# Shaping a minibinder against a rubrerythrin diiron-binding domain

The target is a rubrerythrin diiron-binding domain-containing protein from Calditrichota, or possibly one domain of it: MSKLSPESLHALLMAMQNEQDTVQIYEHMLRHVTNPQARELLHRLIVEEHNHEQKIKERFFEGGGEMVEESKIIGMDEKFPDRGQIFHVELENCNVSELVNIAIESEQMNRDFYRSQEKRARHNEVKEIFKWLAEQEEIHISNLRNEYGSYLT

The starting design is a 69-residue helical minibinder: MTERERMKDLLKRSFENFEKAQKNKDKEELILFQTLQTKVFNAFVKGESVEEETLEQFEALIKKYEALN

Co-folded model of the target and the binder:
Amino acid sequence: MSKLSPESLHALLMAMQNEQDTVQIYEHMLRHVTNPQARELLHRLIVEEHNHEQKIKERFFEGGGEMVEESKIIGMDEKFPDRGQIFHVELENCNVSELVNIAIESEQMNRDFYRSQEKRARHNEVKEIFKWLAEQEEIHISNLRNEYGSYLT
Amino acid sequence: MTERERMKDLLKRSFENFEKAQKNKDKEELILFQTLQTKVFNAFVKGESVEEETLEQFEALIKKYEALN
Repeated sequence: MSKLSPESLHALLMAMQNEQDTVQIYEHMLRHVTNPQARELLHRLIVEEHNHEQKIKERFFEGGGEMVEESKIIGMDEKFPDRGQIFHVELENCNVSELVNIAIESEQMNRDFYRSQEKRARHNEVKEIFKWLAEQEEIHISNLRNEYGSYLT
Repeated sequence: MTERERMKDLLKRSFENFEKAQKNKDKEELILFQTLQTKVFNAFVKGESVEEETLEQFEALIKKYEALN
């Protein structure tokens, strides 16, 4: 059993929050988008984000997170920024094109975070999951720019 | 079995059966399964309780997937 450091377990929980925040953006877009192809892409992206969450949760448990209480992994005062706060944007006031840009920016921030965590990680298993996550976010960025963008024009 | 031990058991079983849940043709059920898993996971990590109904729904889906080949 590969037991992870508290730092690595914390990074995995941060990744979980990032994936959940991105799902919230996609769910918001679904409440406002009527184009069938755009909706199908958004549903696919949501499923893929949940699959990312699944792998992160599995790695967390395999790394010994099941044996450790949160207070021993995360500083009690550490919080992730709300995506809406980060971009200082009220999602309800955005048109579809603005929401797509917010989604791309969110995926870019996630990608950059995962690349940074890959470089910092001591454990190969943690490096591998963050490398994989960064690659997946790049695919999502491409889907949003190329596929979804065609539905807007 | 404590609530924490039950949550740990359900989470492990949910991970073991995720592939079956994913192959299920019901996208809404998959979303529900993952939503329940995340809720239990977050509570487990924080050392918090979840509603009994949440655990019952989660276990029911897990048992459904465990019964599939």

The site is largely helical. Binder helices 1 and 2 cover a hydrophobic patch formed by target L13, M16, F60 and F61, along with a polar stretch that includes target H50, N51, E53, Q54 and K57. Every structure and every verdict on binding here comes from computation, with nothing measured.

## Round 1: K8E+F18L+N42Q

In the starting design, binder K8 lies against target E66 and binder F18 against target N51 and Q54. Binder N42 grazes target M16 and Q20.

Predicted affinity decreases sharply, and the starting design stays. The model cannot place the variant reliably, so there are no new contacts to read, and no single replacement can be blamed.

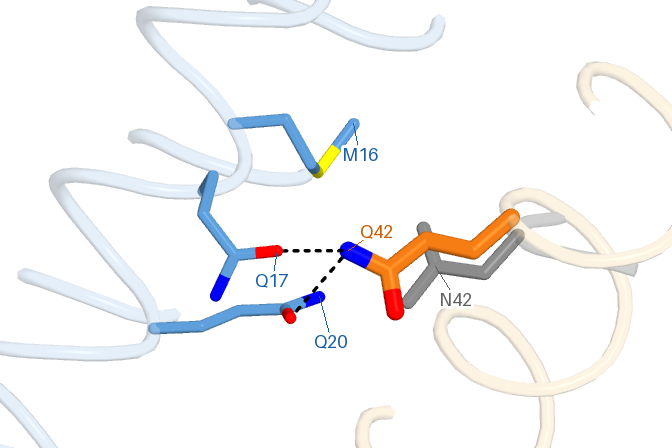
N42Q is shown with target M16, Q17 and Q20, with the old side chain gray, the new one orange and the target's residues blue. Here and below, any dashes link polar atoms that lie close in one sampled model; the text follows the consensus of the predictions, so the two can differ.

## Round 2: F18N+K46R

Binder F18, on helix 1, rests its ring on target N51 and Q54, while binder K46, on helix 2, meets target E70.

The pair is predicted to stabilize the complex, and both replacements are carried forward. N18 hydrogen-bonds to target Q54 and E58, whereas R46 only brushes E70. Binder Q22 and Q34 gain hydrogen bonds to target Q54 and N51 respectively, and binder Q37 loses its bond to Q54. An amide may suit this polar surface better than a ring, though neither replacement is tested alone.

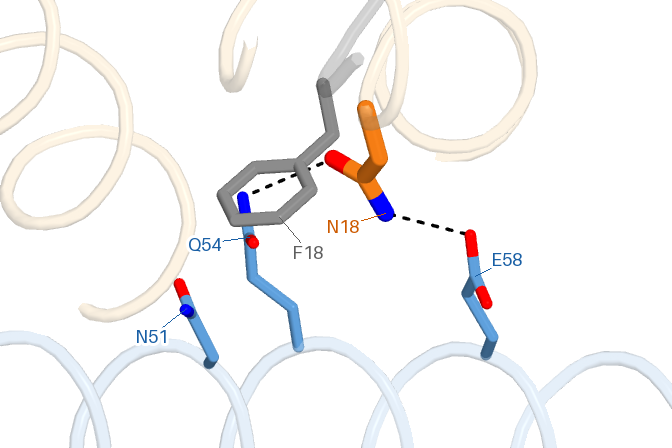
F18N is shown with target N51, Q54 and E58.

## Round 3: K27I

Binder K27, on helix 2, forms a salt bridge with target E40 in the starting design but has no lasting partner in the best design so far.

Predicted affinity increases, and I27 is kept. It settles against target H43 and V47. Nearby, binder L30 now reaches target V47, and binder I31 reaches target H43 and I46. The branched hydrocarbon probably helps a second hydrophobic cluster form at this end of the helix.

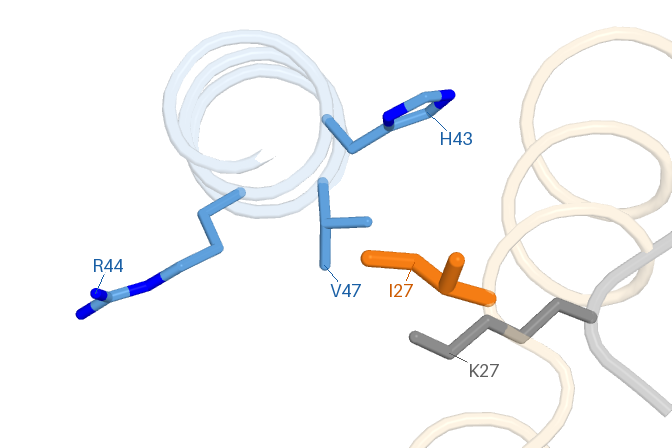
K27I is shown with target H43, R44 and V47.

## Round 4: F15V

On helix 1, binder F15 lies across target K57, E58 and F61.

The variant is about as likely to bind, by the model, so F15 stays. Valine retains E58 and F61 but not K57, and binder F44 loses touch with target F61. A smaller hydrophobic side chain seems sufficient here.

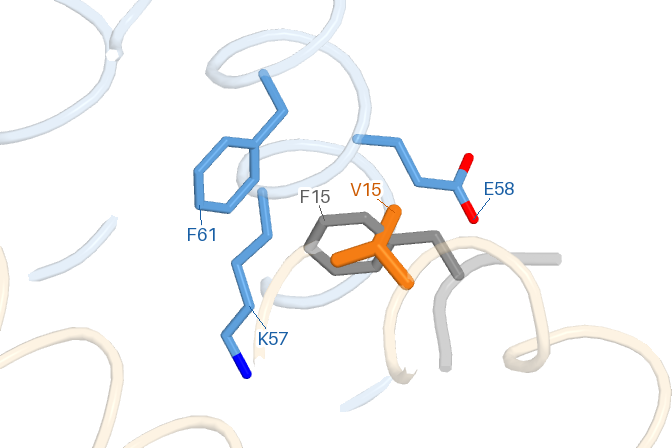
F15V is shown with target K57, E58 and F61.

## Round 5: I27T

Binder I27 sits against target H43 and V47. Threonine is also branched, but it is smaller and carries a hydroxyl.

This replacement is predicted to destabilize the complex and is dropped. T27 makes only glancing contact with those two residues, which suggests that the position needs nonpolar bulk.

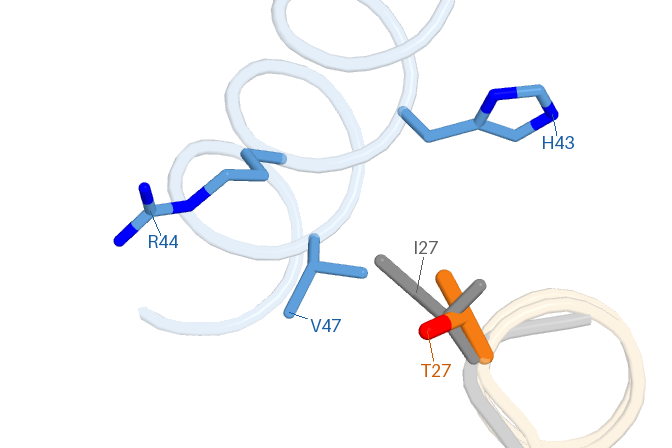
I27T is shown with target H43, R44 and V47.

## Round 6: F41I

Binder F41, on helix 2, nestles among target M16, K57 and F60.

With isoleucine the design is far less likely to bind, by the model, and F41 remains. No dependable bound arrangement emerges. The broad ring probably fills the hydrophobic patch in a way that a smaller aliphatic side chain cannot.

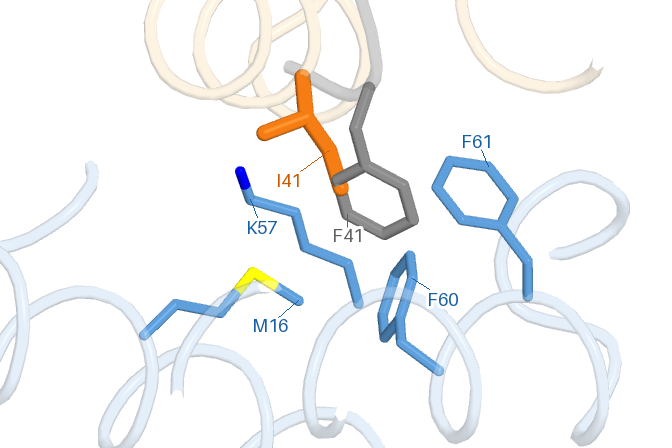
F41I is shown with target M16, K57, F60 and F61.

## Round 7: T35R

Binder T35, midway along helix 2, lightly touches target E27 and H50.

Predicted affinity decreases, so threonine stays. R35 does form a salt bridge with target E27, but the cost of confining and desolvating a long, charged side chain may outweigh it. An attractive new contact does not guarantee a better design.

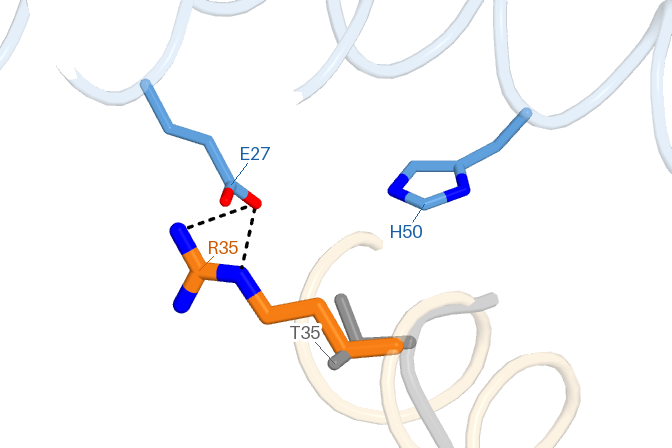
T35R is shown with target E27 and H50.

## Round 8: T35A

The same binder threonine, at the margin of target E27 and H50, now gives up its hydroxyl and a methyl group.

The change is predicted to destabilize the complex greatly and is discarded. A35 keeps only a faint contact with H50. So small a shift in contacts does not explain so large a loss, although the hydroxyl may matter beside these polar residues.

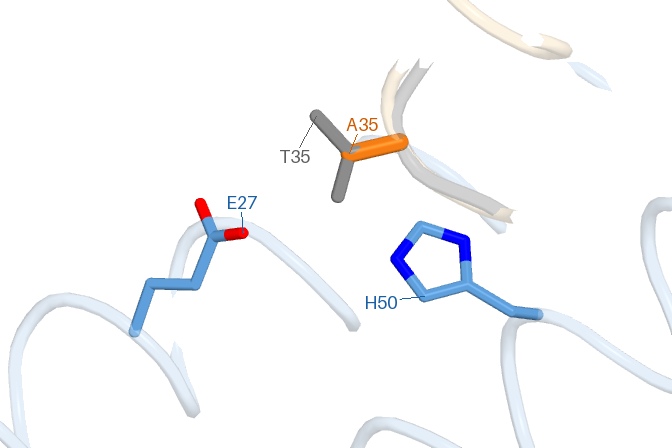
T35A is shown with target E27 and H50.

## Round 9: Q37P

Binder Q37, on helix 2, leans on target Q54 and K57 and hydrogen-bonds to both.

Predicted affinity is essentially unchanged, and Q37 is retained. Proline touches Q54 but makes neither bond. Binder S14 gains a hydrogen bond to target Q54, and binder N18 switches its bond from Q54 to target N51. Binder Q22 loses its bond to N51, and binder I31 leaves target H43. This reshuffling may offset the lost bonds and the strain proline usually puts on a helix.

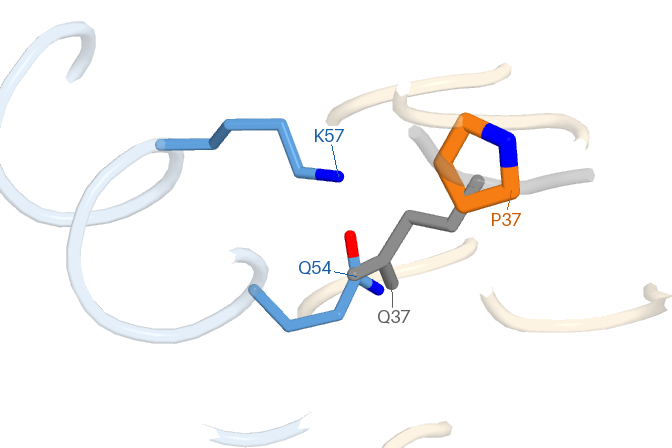
Q37P is shown with target Q54 and K57.

## Round 10: L11F+F41L

Binder L11, on helix 1, contacts target F61, and binder F41 contacts target M16, K57 and F60. The two exchange residue types.

A steep decrease in predicted affinity follows, and neither replacement is kept. The model finds no convincing placement for the binder. Losing the ring at position 41 is a plausible cause given round 6, but crowding by F11 could also contribute.

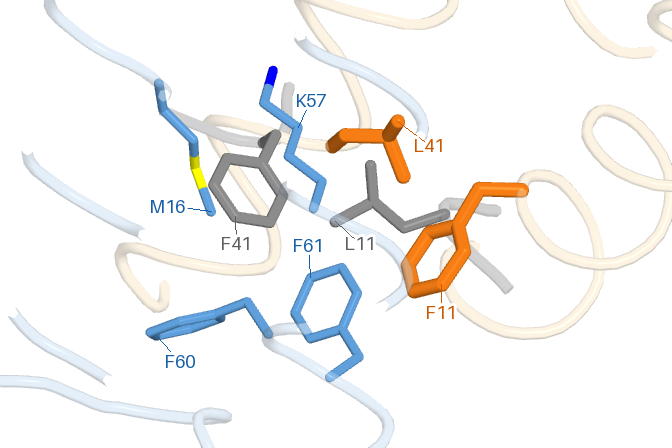
L11F+F41L is shown with target M16, K57, F60 and F61.

## Round 11: T38R

Binder T38, on helix 2, rests against target Q20 and hydrogen-bonds to target E53 and K57.

By the model, the variant is much less likely to bind, and T38 stays. The complex is too uncertain to show contacts. Arginine is probably too long for this enclosed spot, and it would bring a positive charge close to K57.

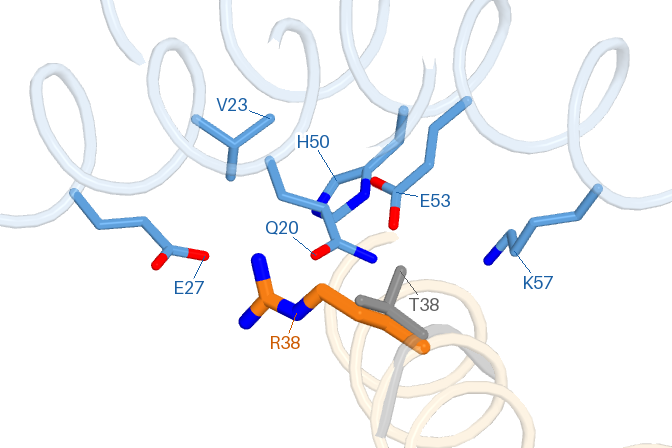
T38R is shown with target Q20, V23, E27, H50, E53 and K57.

## Round 12: Q37N

Binder Q37 bonds to target Q54 and K57. Asparagine offers the same amide on a side chain one carbon shorter.

The design becomes more likely to bind, by the model, and N37 is adopted. It keeps the hydrogen bond to K57. Binder F15 gains contact with target Q54 and binder Q34 with target V47, while binder K12 parts from target F61. The shorter amide may let its neighbors fit more closely while preserving a bond that proline cannot make.

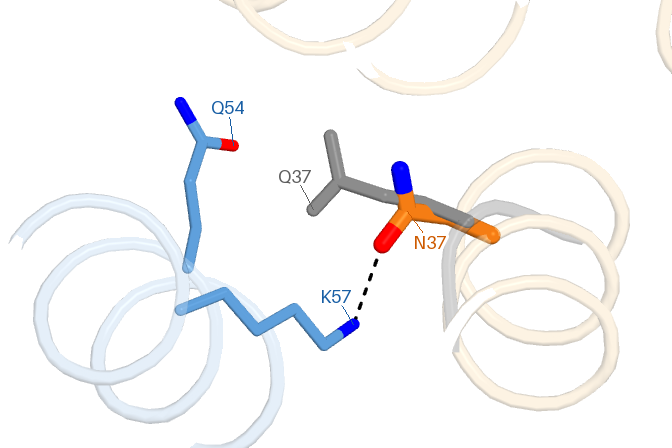
Q37N is shown with target Q54 and K57.

## Round 13: N18A+Q22K+K39V

In the best design so far, binder N18 lies against target Q54, binder Q22 hydrogen-bonds to target N51, and binder K39 has no consistent target partner.

The predicted stability of the complex stays level, so the set is not adopted. A18 skims Q54, K22 touches N51 without the bond, and V39 remains unengaged. Binder F15 loses target Q54, and binder Q34 loses a hydrogen bond to the backbone of target V47. These contacts appear dispensable, unless opposing effects cancel.

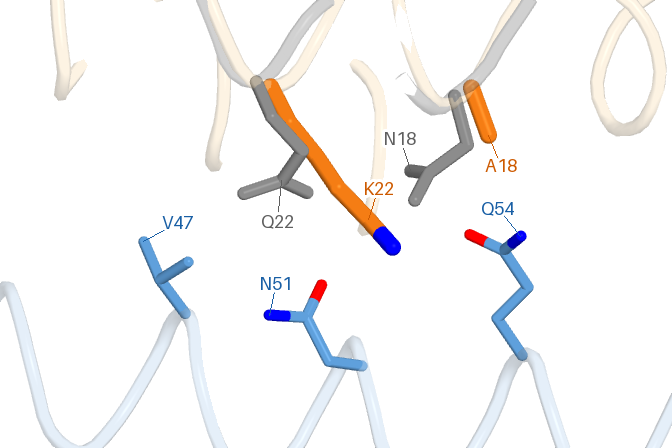
N18A+Q22K is shown with target V47, N51 and Q54.

## Round 14: T35S

Binder T35 still just reaches target E27 and H50. Serine has its hydroxyl but lacks its methyl group.

Predicted affinity holds steady, and the best design so far keeps T35. S35 makes the same light contacts. Set beside the losses with alanine and arginine, this points to a preference for a small hydroxyl-bearing side chain.

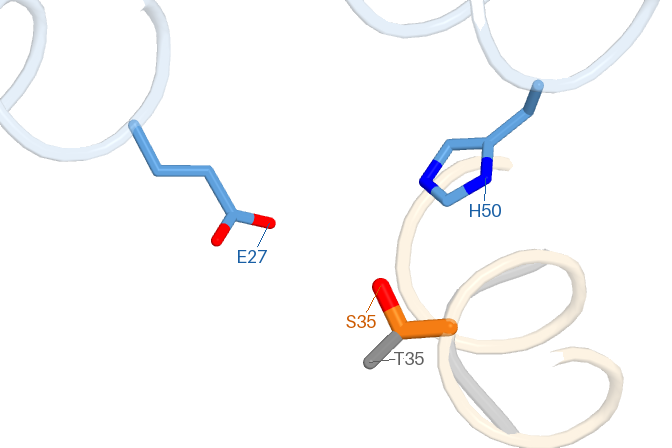
T35S is shown with target E27 and H50.

## Round 15: N18A+A60S

Binder N18 contacts target Q54, while binder A60, on helix 3, has no regular contact with the target.

The model rates binding about equally likely, and both replacements are set aside. A18 scarcely reaches Q54, and S60 gains no partner. As in round 13, the amide at position 18 seems unnecessary, a caution against crediting its hydrogen bonds for the gain in round 2.

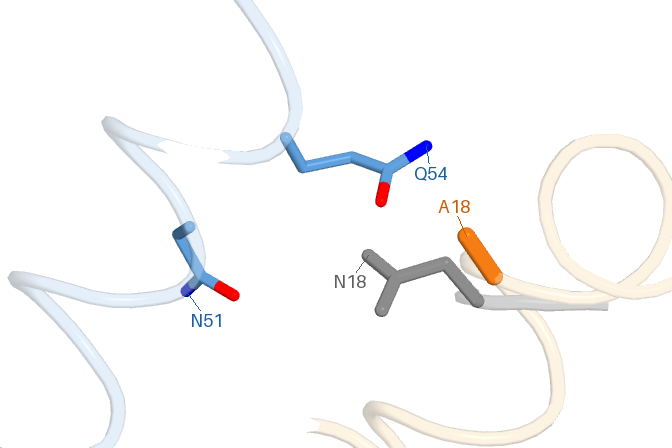
N18A is shown with target N51 and Q54.

## Round 16: M7K+T35S+F44I

Binder M7, on helix 1, makes no sustained target contact. On helix 2, binder T35 brushes target E27 and H50, and binder F44 rests on target F61 and E66.

Together the replacements are predicted to stabilize the complex, and all are kept. S35 now hydrogen-bonds to H50, while neither K7 nor I44 holds a target contact. Binder T38 gains packing against target E53, and binder V45 against target L13. Binder R4 leaves target M67, binder K8 loses a salt bridge with target E66, and binder N42 loses a hydrogen bond to target Q20.

Helix 2 may seat better as peripheral contacts are released. T35S alone is neutral, so the gain probably involves M7K, F44I or a combined effect.

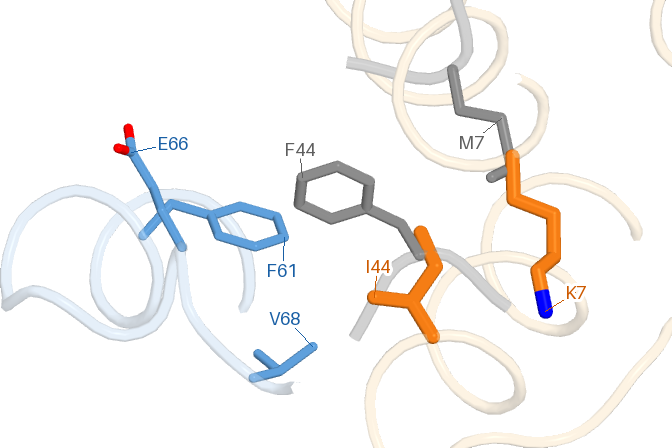
M7K+F44I is shown with target F61, E66 and V68.

## The final design

The overall best carries M7K+F18N+K27I+T35S+Q37N+F44I+K46R. Its modelled interface is confident, and its predicted affinity is far above that of the starting design.

Its sequence is: MTERERKKDLLKRSFENNEKAQKNKDIEELILFQSLNTKVFNAIVRGESVEEETLEQFEALIKKYEALN

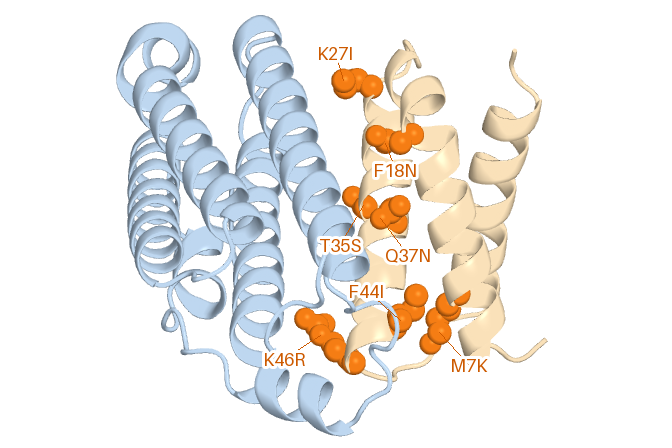
The final complex is shown with the target pale blue, the binder pale orange and the side chains that differ from the start as orange spheres.

## What this target wants from a binder

The predictions favor an interface carried by binder helix 2, with hydrophobic contacts at both ends. At one end, aromatic F41 covers target L13, M16, K57, F60 and F61, supported by binder L11, F15 and V45. At the other, binder I27, L30 and I31 supply nonpolar bulk around target H43, I46 and V47.

Between them, the model prefers compact polar side chains on the binder: serine or threonine at 35 beside target H50, T38 bonding to target E53 and K57, and N37 bonding to K57. Binder Q22 and Q34 add hydrogen bonds to target N51. Binder positions 15, 18 and 22 appear more forgiving.

The predictions argue against replacing the binder's ring at 41 with an aliphatic side chain, putting arginine at 35 or 38, removing the hydroxyl at 35, or making 27 smaller and more polar.